Researcher: The surface this nanobody covers is a mostly helical patch on a BTB/POZ domain-containing protein from Sesamum, with aromatic and aliphatic side chains lying beside polar and charged ones.

The target sequence is: MQSSTESDNNTCRIELRRTGIAAGVPVQRKSSQRKVEKHVYSLSIAADKYEIPFLQKFCEHHMLGSLNSSNALDVLEISDTCSNQSLKETALNFIVRNMEDIVFSARFDAFALKNPHLTVQITRASFMDIRNRRAGV

The starting nanobody is: QVQLVESGGGLVQAGGSLRLSCAASGYIESIIAMGWYRQAPGKERELVAGIILIYDELYYADSVKGRFTISRDNAKNTVYLQMNSLKPEDTAVYYCAALPDDPSPKLYWGQGTQVTVSS

In silico complex, binder last:
């Protein structure tokens, strides 16, 4: 709503990297946090369906903070289902930068059968990345 | 299954205060978010305030910001809505809602509690 996040003035990116998902340190109520992480995709769909803005933002923040090669296709799929263009672009960029790990996985075969339009988007994004690197050399 | 019971509604003069309570019971360990909705006669139900319980992230509708405060007591599995500076347009049935984080999330609703603000 009011984008008070700009008024925070701190380097939130630096703080997020320091707390790092790789460190696993922020988890204090592990069973509750595992439940949230286990169902975040279903919650994101529910938050979109019931138009619950603070839950939509929470789910988006969680998916952005936990993005990795094993979940990037799921995040892309959720971003499309929820019509979240910012999340979609972030997921696409991540997939392109980690292409070998992701597209040679068995998960990708199932993903491509279910989501031919997103597979087209991944293909186009990877080609544009190759062209951009050629141009910048 | 989750059961929600609201209390604390009633009749109050404009400018007054009320505190609503919502007690949750049943399979409450899976609840990720709770909120207060209201429905005035002839209007659709609208979200008034919400909380993501694990992170204490709060939401308020613009019409109630600065006047209403959502809070919780985890020891009693209860969420509150403190309503200050009440106006006649706040007159509505207030409903508590809860969202579990299970694989097929579904909103659970309480029975509602009437709030009437007289001028």
């Amino acid at each position: 709503m009011q984008s008070s996040t700009e008024s925070d003035n701190n380097t939130c990116r630096i703080e997020l990297r320091r707390t790092g998902i790789a460190a696993g340190v922020p988890v204090q109520r592990k069973s509750s946090q595992r439940k949230v992480e286990k169902h975040v995709y279903s919650l994101s769909i529910a938050a979109d369906k019931y138009e619950i803005p603070f839950l939509q933002k929470f789910c988006e923040h969680h998916m952005l903070g936990s993005l990795n090669s094993s979940n990037a296709l799921d995040v892309l799929e959720i971003s499309d289902t929820c019509s979240n263009q910012s999340l979609k672009e972030t997921a696409l960029n991540f997939i392109v930068r980690n292409m070998e790990d992701i597209v040679f996985s068995a998960r990708f075969d199932a993903f491509a059968l279910k989501n031919p339009h997103l597979t087209v988007q991944i293909t186009r994004a990877s080609f544009m990345d190759i062209r951009n690197r050629r141009a910048g050399v | 299954q989750v059961q929600l019971v609201e209390s604390g509604g009633g009749l109050v003069q404009a400018g007054g205060s009320l505190r609503l309570s919502c007690a949750a019971s049943g399979y409450i360990e899976s609840i990720i978010a709770m909120g207060w909705y209201r429905q005035a006669p002839g209007k659709e139900r609208e979200l008034v305030a919400g909380i993501i319980l694990i992170y204490d992230e709060l939401y308020y509708a613009d019409s109630v910001k600065g006047r209403f405060t959502i809070s919780r007591d985890n020891a009693k599995n209860t969420v509150y809505l403190q309503m200050n500076s009440l106006k006649p347009e706040d007159t509505a049935v207030y409903y508590c809602a809860a969202l579990p984080d299970d694989p097929s999330p579904k909103l659970y609703w309480g029975q509602g509690t009437q709030v009437t603000v007289s001028s």

Modeller: Every structure and every effect on binding described here is computed, not measured. Numbering runs sequentially along each chain, without an antibody scheme. Each step is made from the best design so far and compared with it.

Researcher: What happens with L99→Y, in the binder's CDR3?

Modeller: Predicted affinity decreases. L99 rests against target A46, while the tyrosine variant has no reliable placement on the target. The ring may be too bulky for this spot, and leucine stays.

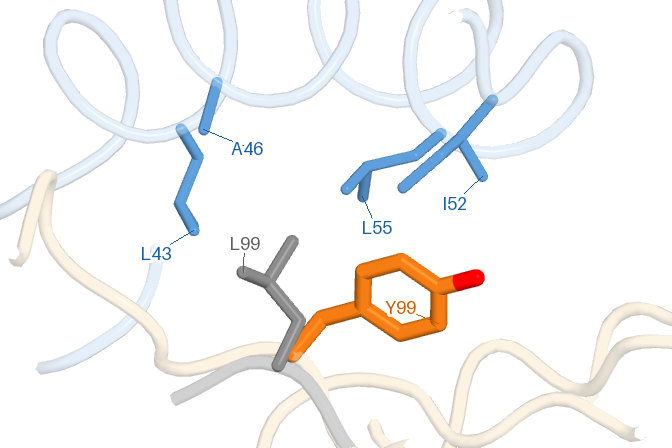
L99→Y is overlaid on the earlier pose, with the old side chain gray, the new one orange, and target L43, A46, I52 and L55 blue. The close-ups each come from a single predicted structure, whose polar contacts are dashed; the text counts only contacts that most of the models share.

Researcher: And Y59→L, in CDR2?

Modeller: The calculation disfavors it. Y59 lies against target F54, and with leucine the binding arrangement becomes uncertain. Losing a contact between aromatic rings is a plausible cause.

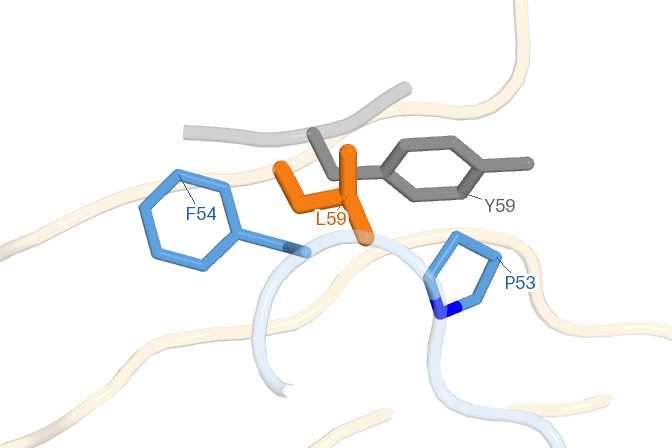
Y59→L is shown beside target P53 and F54.

Researcher: How does D101→L fare in CDR3?

Modeller: Predicted binding is about the same. The binder shifts, but leucine touches target H39 just as aspartate does. That contact apparently does not require a negative charge. The substitution is not adopted at this step.

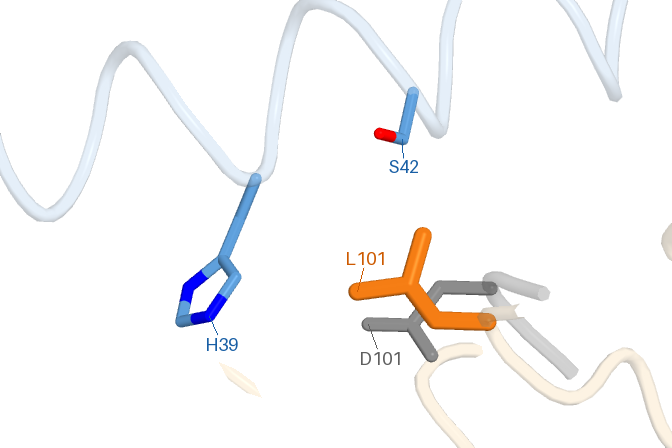
D101→L appears with target H39 and S42, with the old binder fitted to the new pose.

Researcher: What about Y55→K in CDR2 together with P105→D in CDR3?

Modeller: This variant is expected to be a far weaker binder. Y55 contacts target F58 and P105 contacts target A46, whereas the variant cannot be placed with confidence. Both substitutions put a charge where the partner is nonpolar, which may be costly, but their effects cannot be separated.

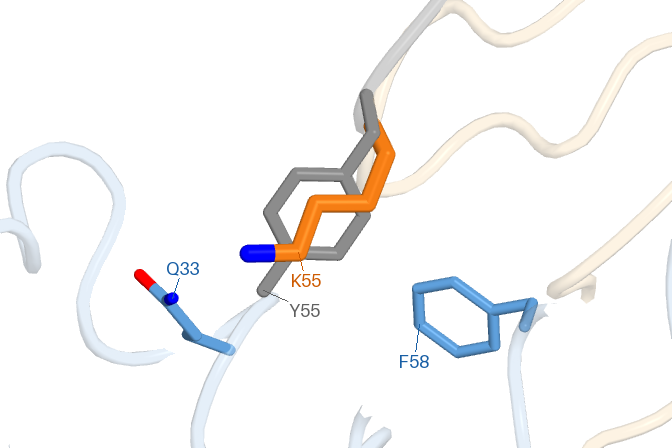
Y55→K is overlaid on the earlier pose near target Q33 and F58.

Researcher: What does I52→Y do in the binder's CDR2?

Modeller: Predicted binding is weaker. The isoleucine nestles against target F54, L55 and F58, a hydrophobic cluster. The tyrosine variant has no dependable pose, so a poor fit of the larger ring is only an inference.

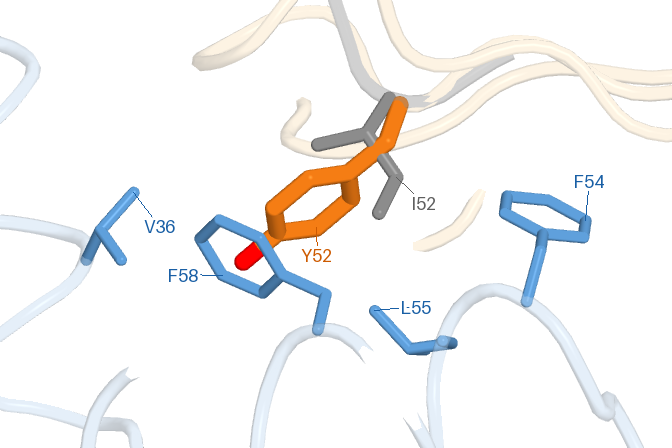
I52→Y is overlaid on the earlier pose among target V36, F54, L55 and F58.

Researcher: And Y59→I, in the same loop?

Modeller: Predicted affinity decreases. Where tyrosine meets target F54, isoleucine leaves the complex poorly defined. Since leucine also falls short, hydrophobicity alone seems insufficient, and tyrosine's flat ring or longer reach may matter.

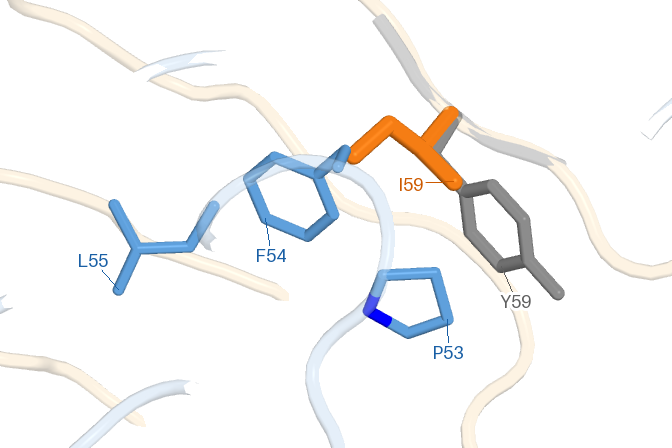
Y59→I is overlaid on the earlier pose beside target P53, F54 and L55.

Researcher: What comes of P103→T, in CDR3?

Modeller: Predicted affinity is essentially unchanged. The pose moves, but neither proline nor threonine keeps a consistent contact with the target, which may explain the indifference. The starting sequence remains the best design so far.

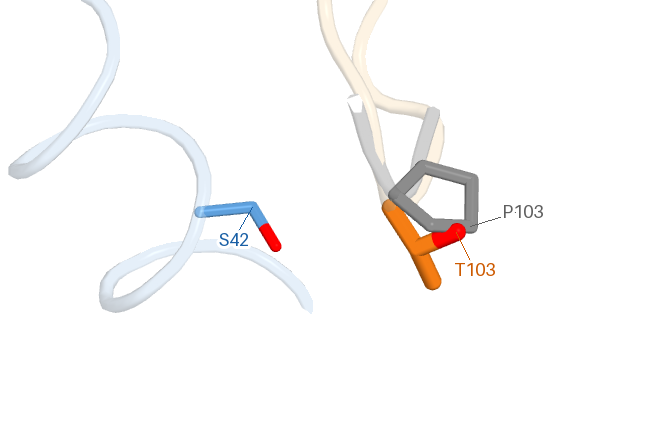
P103→T appears near target S42, with the old binder fitted to the new pose.

Researcher: Suppose Y55→L in CDR2 is paired with D101→Y in CDR3.

Modeller: The pair is disfavored by the calculation. Y55 and D101 originally touch target F58 and H39, respectively, and the variant's placement is too uncertain to assign new contacts. The cost could come from removing one ring, adding the other, or both.

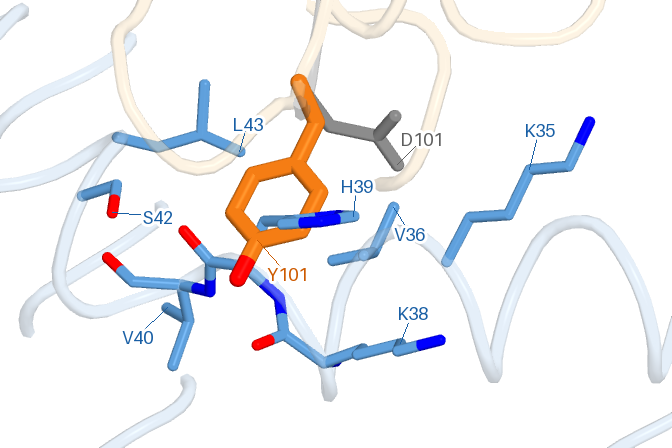
D101→Y is overlaid on the earlier pose near target residues including H39, S42 and L43.

Researcher: How about L99→N, in CDR3?

Modeller: Predicted binding is much weaker. Leucine offers target A46 a nonpolar surface, and the asparagine variant has no trustworthy pose. Asparagine is close in size but polar, so this result and the tyrosine one suggest a need for a moderately sized hydrophobic side chain.

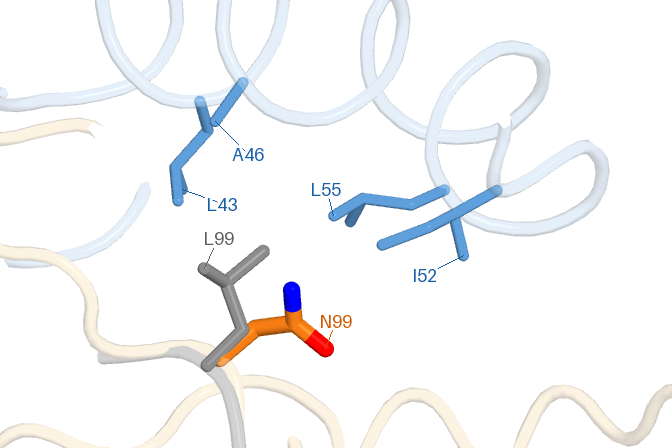
L99→N is overlaid on the earlier pose among target L43, A46, I52 and L55.

Researcher: What happens with I54→E, in CDR2?

Modeller: Predicted affinity increases, and this becomes the best design so far. I54 touches target V36, while the glutamate has no consistent partner. The binder shifts, and its L99 gains a contact with target Y50. The benefit may come from that repositioning, since no direct glutamate contact accounts for it.

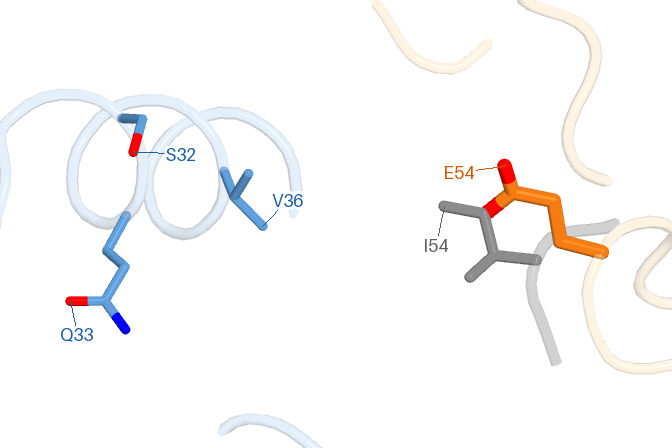
I54→E is shown with target S32, Q33 and V36.

Researcher: With E54 carried forward, what does P103→T do in CDR3?

Modeller: Now predicted affinity decreases sharply. In the shifted pose, P103 leans on target H39 and its backbone hydrogen-bonds to target S42. Threonine keeps both interactions, so the contacts do not explain the loss. Perhaps proline's rigidity matters once this part of the loop engages the target, which would also fit the earlier neutral result.

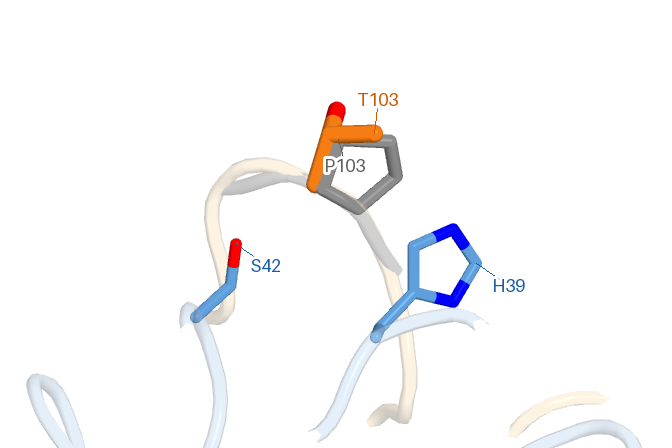
P103→T appears with target H39 and S42, with the old binder fitted to the new pose.

Researcher: And L107→Q, further along CDR3?

Modeller: The calculation strongly disfavors it. Glutamine still reaches target Y50, as leucine does, but the binder sits in a different pose. A polar amide is probably a poorer partner for that ring than leucine's hydrocarbon.

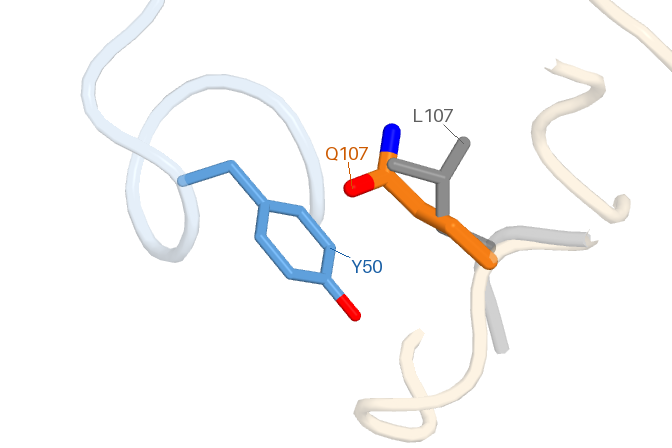
L107→Q appears beside target Y50, with the old binder fitted to the new pose.

Researcher: What about combining I52→F in CDR2 with L107→Y in CDR3?

Modeller: A much weaker binder is expected. Binder I52 meets target F54, L55 and F58, and L107 meets target Y50, but with both rings introduced no reliable arrangement emerges. Excess bulk is plausible, although neither substitution can be blamed individually.

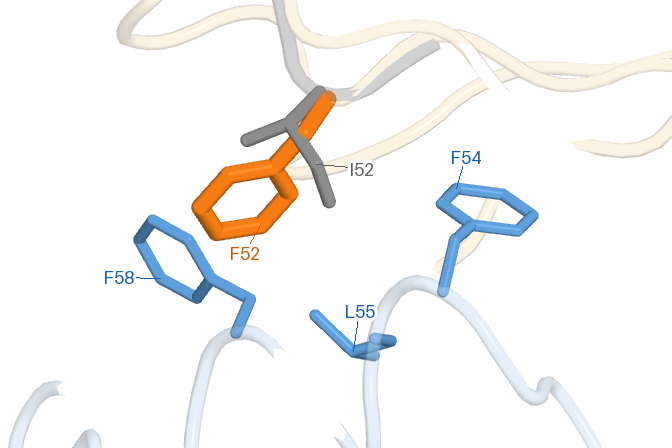
I52→F is overlaid on the earlier pose beside target F54, L55 and F58.

Researcher: How does L107→F fare by itself?

Modeller: Predicted binding is weaker. Phenylalanine keeps the contact with target Y50 and adds target I52, but the binder shifts and its D101 loses touch with target L43. A local gain may therefore come at the expense of fit elsewhere. Leucine stays.

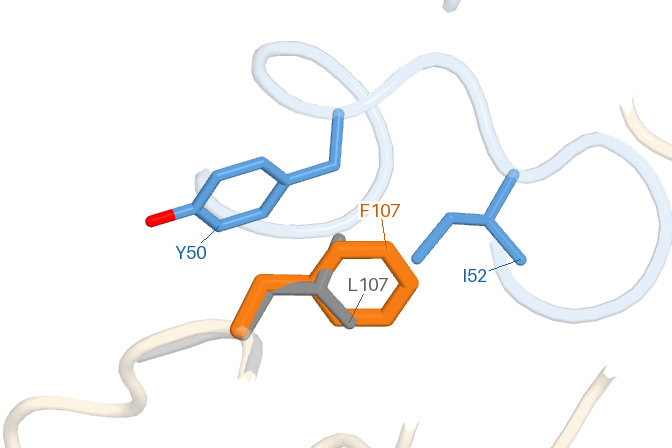
L107→F appears with target Y50 and I52, with the old binder fitted to the new pose.

Researcher: What does L99→Y do now that E54 is present?

Modeller: Predicted affinity decreases greatly. L99 now sits against target Y50, and the tyrosine variant again cannot be placed reliably. In both backgrounds, the site seems to lack room for a ring.

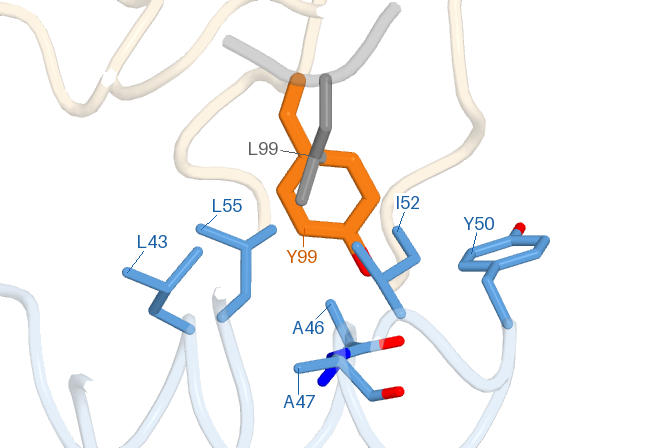
L99→Y is shown among target residues including L43, A46, Y50 and I52.

Researcher: And the neighboring CDR3 substitutions D102→Y and P103→L?

Modeller: Together they are disfavored by the calculation. D102 only grazes target H39 and S42, and tyrosine just brushes S42. Leucine loses proline's contact with target H39 and the backbone hydrogen bond to S42, and the binder adopts another pose. Those losses may contribute, but this step does not isolate them.

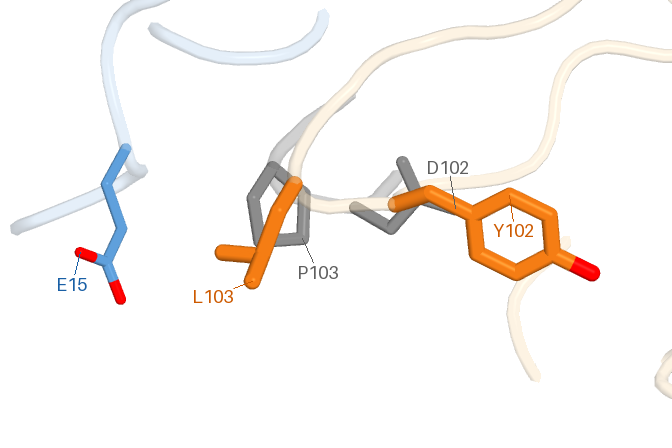
D102→Y and P103→L appear with target E15, with the old binder fitted to the new pose.

Researcher: What comes of A33→V in CDR1 with D101→L in CDR3?

Modeller: Predicted binding is stronger, and both join E54 in the best design so far. Valine keeps alanine's contact with target F54 and extends to L55, plausibly filling space on the hydrophobic cluster. Leucine gives up aspartate's hydrogen bond to target H39 but still lies against H39 and L43.

As the pose shifts, binder E29 gains a backbone hydrogen bond to target K35, binder I32 meets target V36, and binder E54 meets target R34. Meanwhile P103 lets go of target H39 and S42, and P105 leaves S42. D101→L alone is neutral in the starting design, which hints at a role for valine, but the background differs, so the credit stays with the pair.

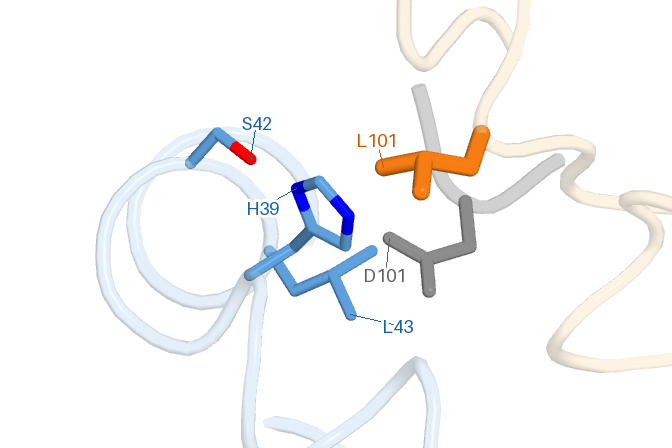
D101→L appears with target H39, S42 and L43, with the old binder fitted to the new pose.

Researcher: How about P100→A, in CDR3?

Modeller: It is favored by the calculation and is kept. Neither residue holds a lasting contact with the target. Elsewhere, binder L99 gains target I52 and P105 regains target S42, while binder I32 loses target V36 and L101 loses target L43. Removing proline's backbone constraint may let the loop settle differently, so the effect looks indirect.

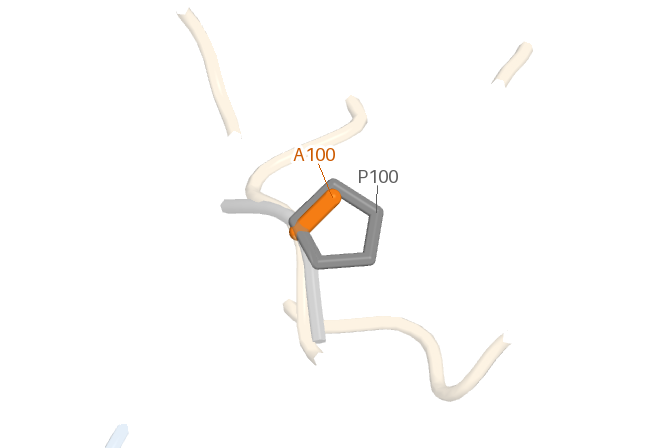
P100→A is shown with no target residue close enough to draw.

Researcher: Which design is best overall?

Modeller: The one carrying A33→V, I54→E, P100→A and D101→L. It is expected to be a far stronger binder than the starting nanobody, and its interface is predicted with confidence.

Its sequence is: QVQLVESGGGLVQAGGSLRLSCAASGYIESIIVMGWYRQAPGKERELVAGIILEYDELYYADSVKGRFTISRDNAKNTVYLQMNSLKPEDTAVYYCAALALDPSPKLYWGQGTQVTVSS

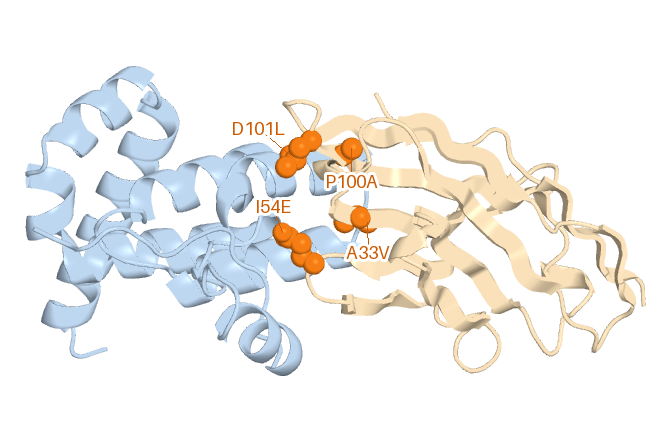
The whole final complex is shown with the target pale blue, the binder pale orange, and the side chains that differ from the start as orange spheres.

Researcher: What does this target want from a binder?

Modeller: The predictions favor close hydrophobic cover of target F54, L55 and F58. Binder V33 and I52 supply branched aliphatic side chains there, with framework L47 and aromatic Y59 against F54, and Y55 and E57 against F58. In CDR3, they favor leucine at 99, against target A46, Y50 and I52, and at 107, against Y50. Binder P105 covers target S42, L43 and A46, while L101 meets target H39.

At the polar edge, glutamate is favored over isoleucine at binder position 54. In the final model it lies against target R34 and K35 and hydrogen-bonds to the backbone of K35 and V36, while binder Y55 hydrogen-bonds to target E37. Alanine is favored over proline at 100, apparently for loop shape.

The predictions argue against rings or polar amides at binder positions 99 and 107, tyrosine at 52, and aliphatic replacements for Y59. They also disfavor adding charges at 55 and 105 together. On the nonpolar part of this surface, they favor hydrophobic side chains sized to fit, mostly aliphatic, with the tyrosines at 55 and 59 left in place.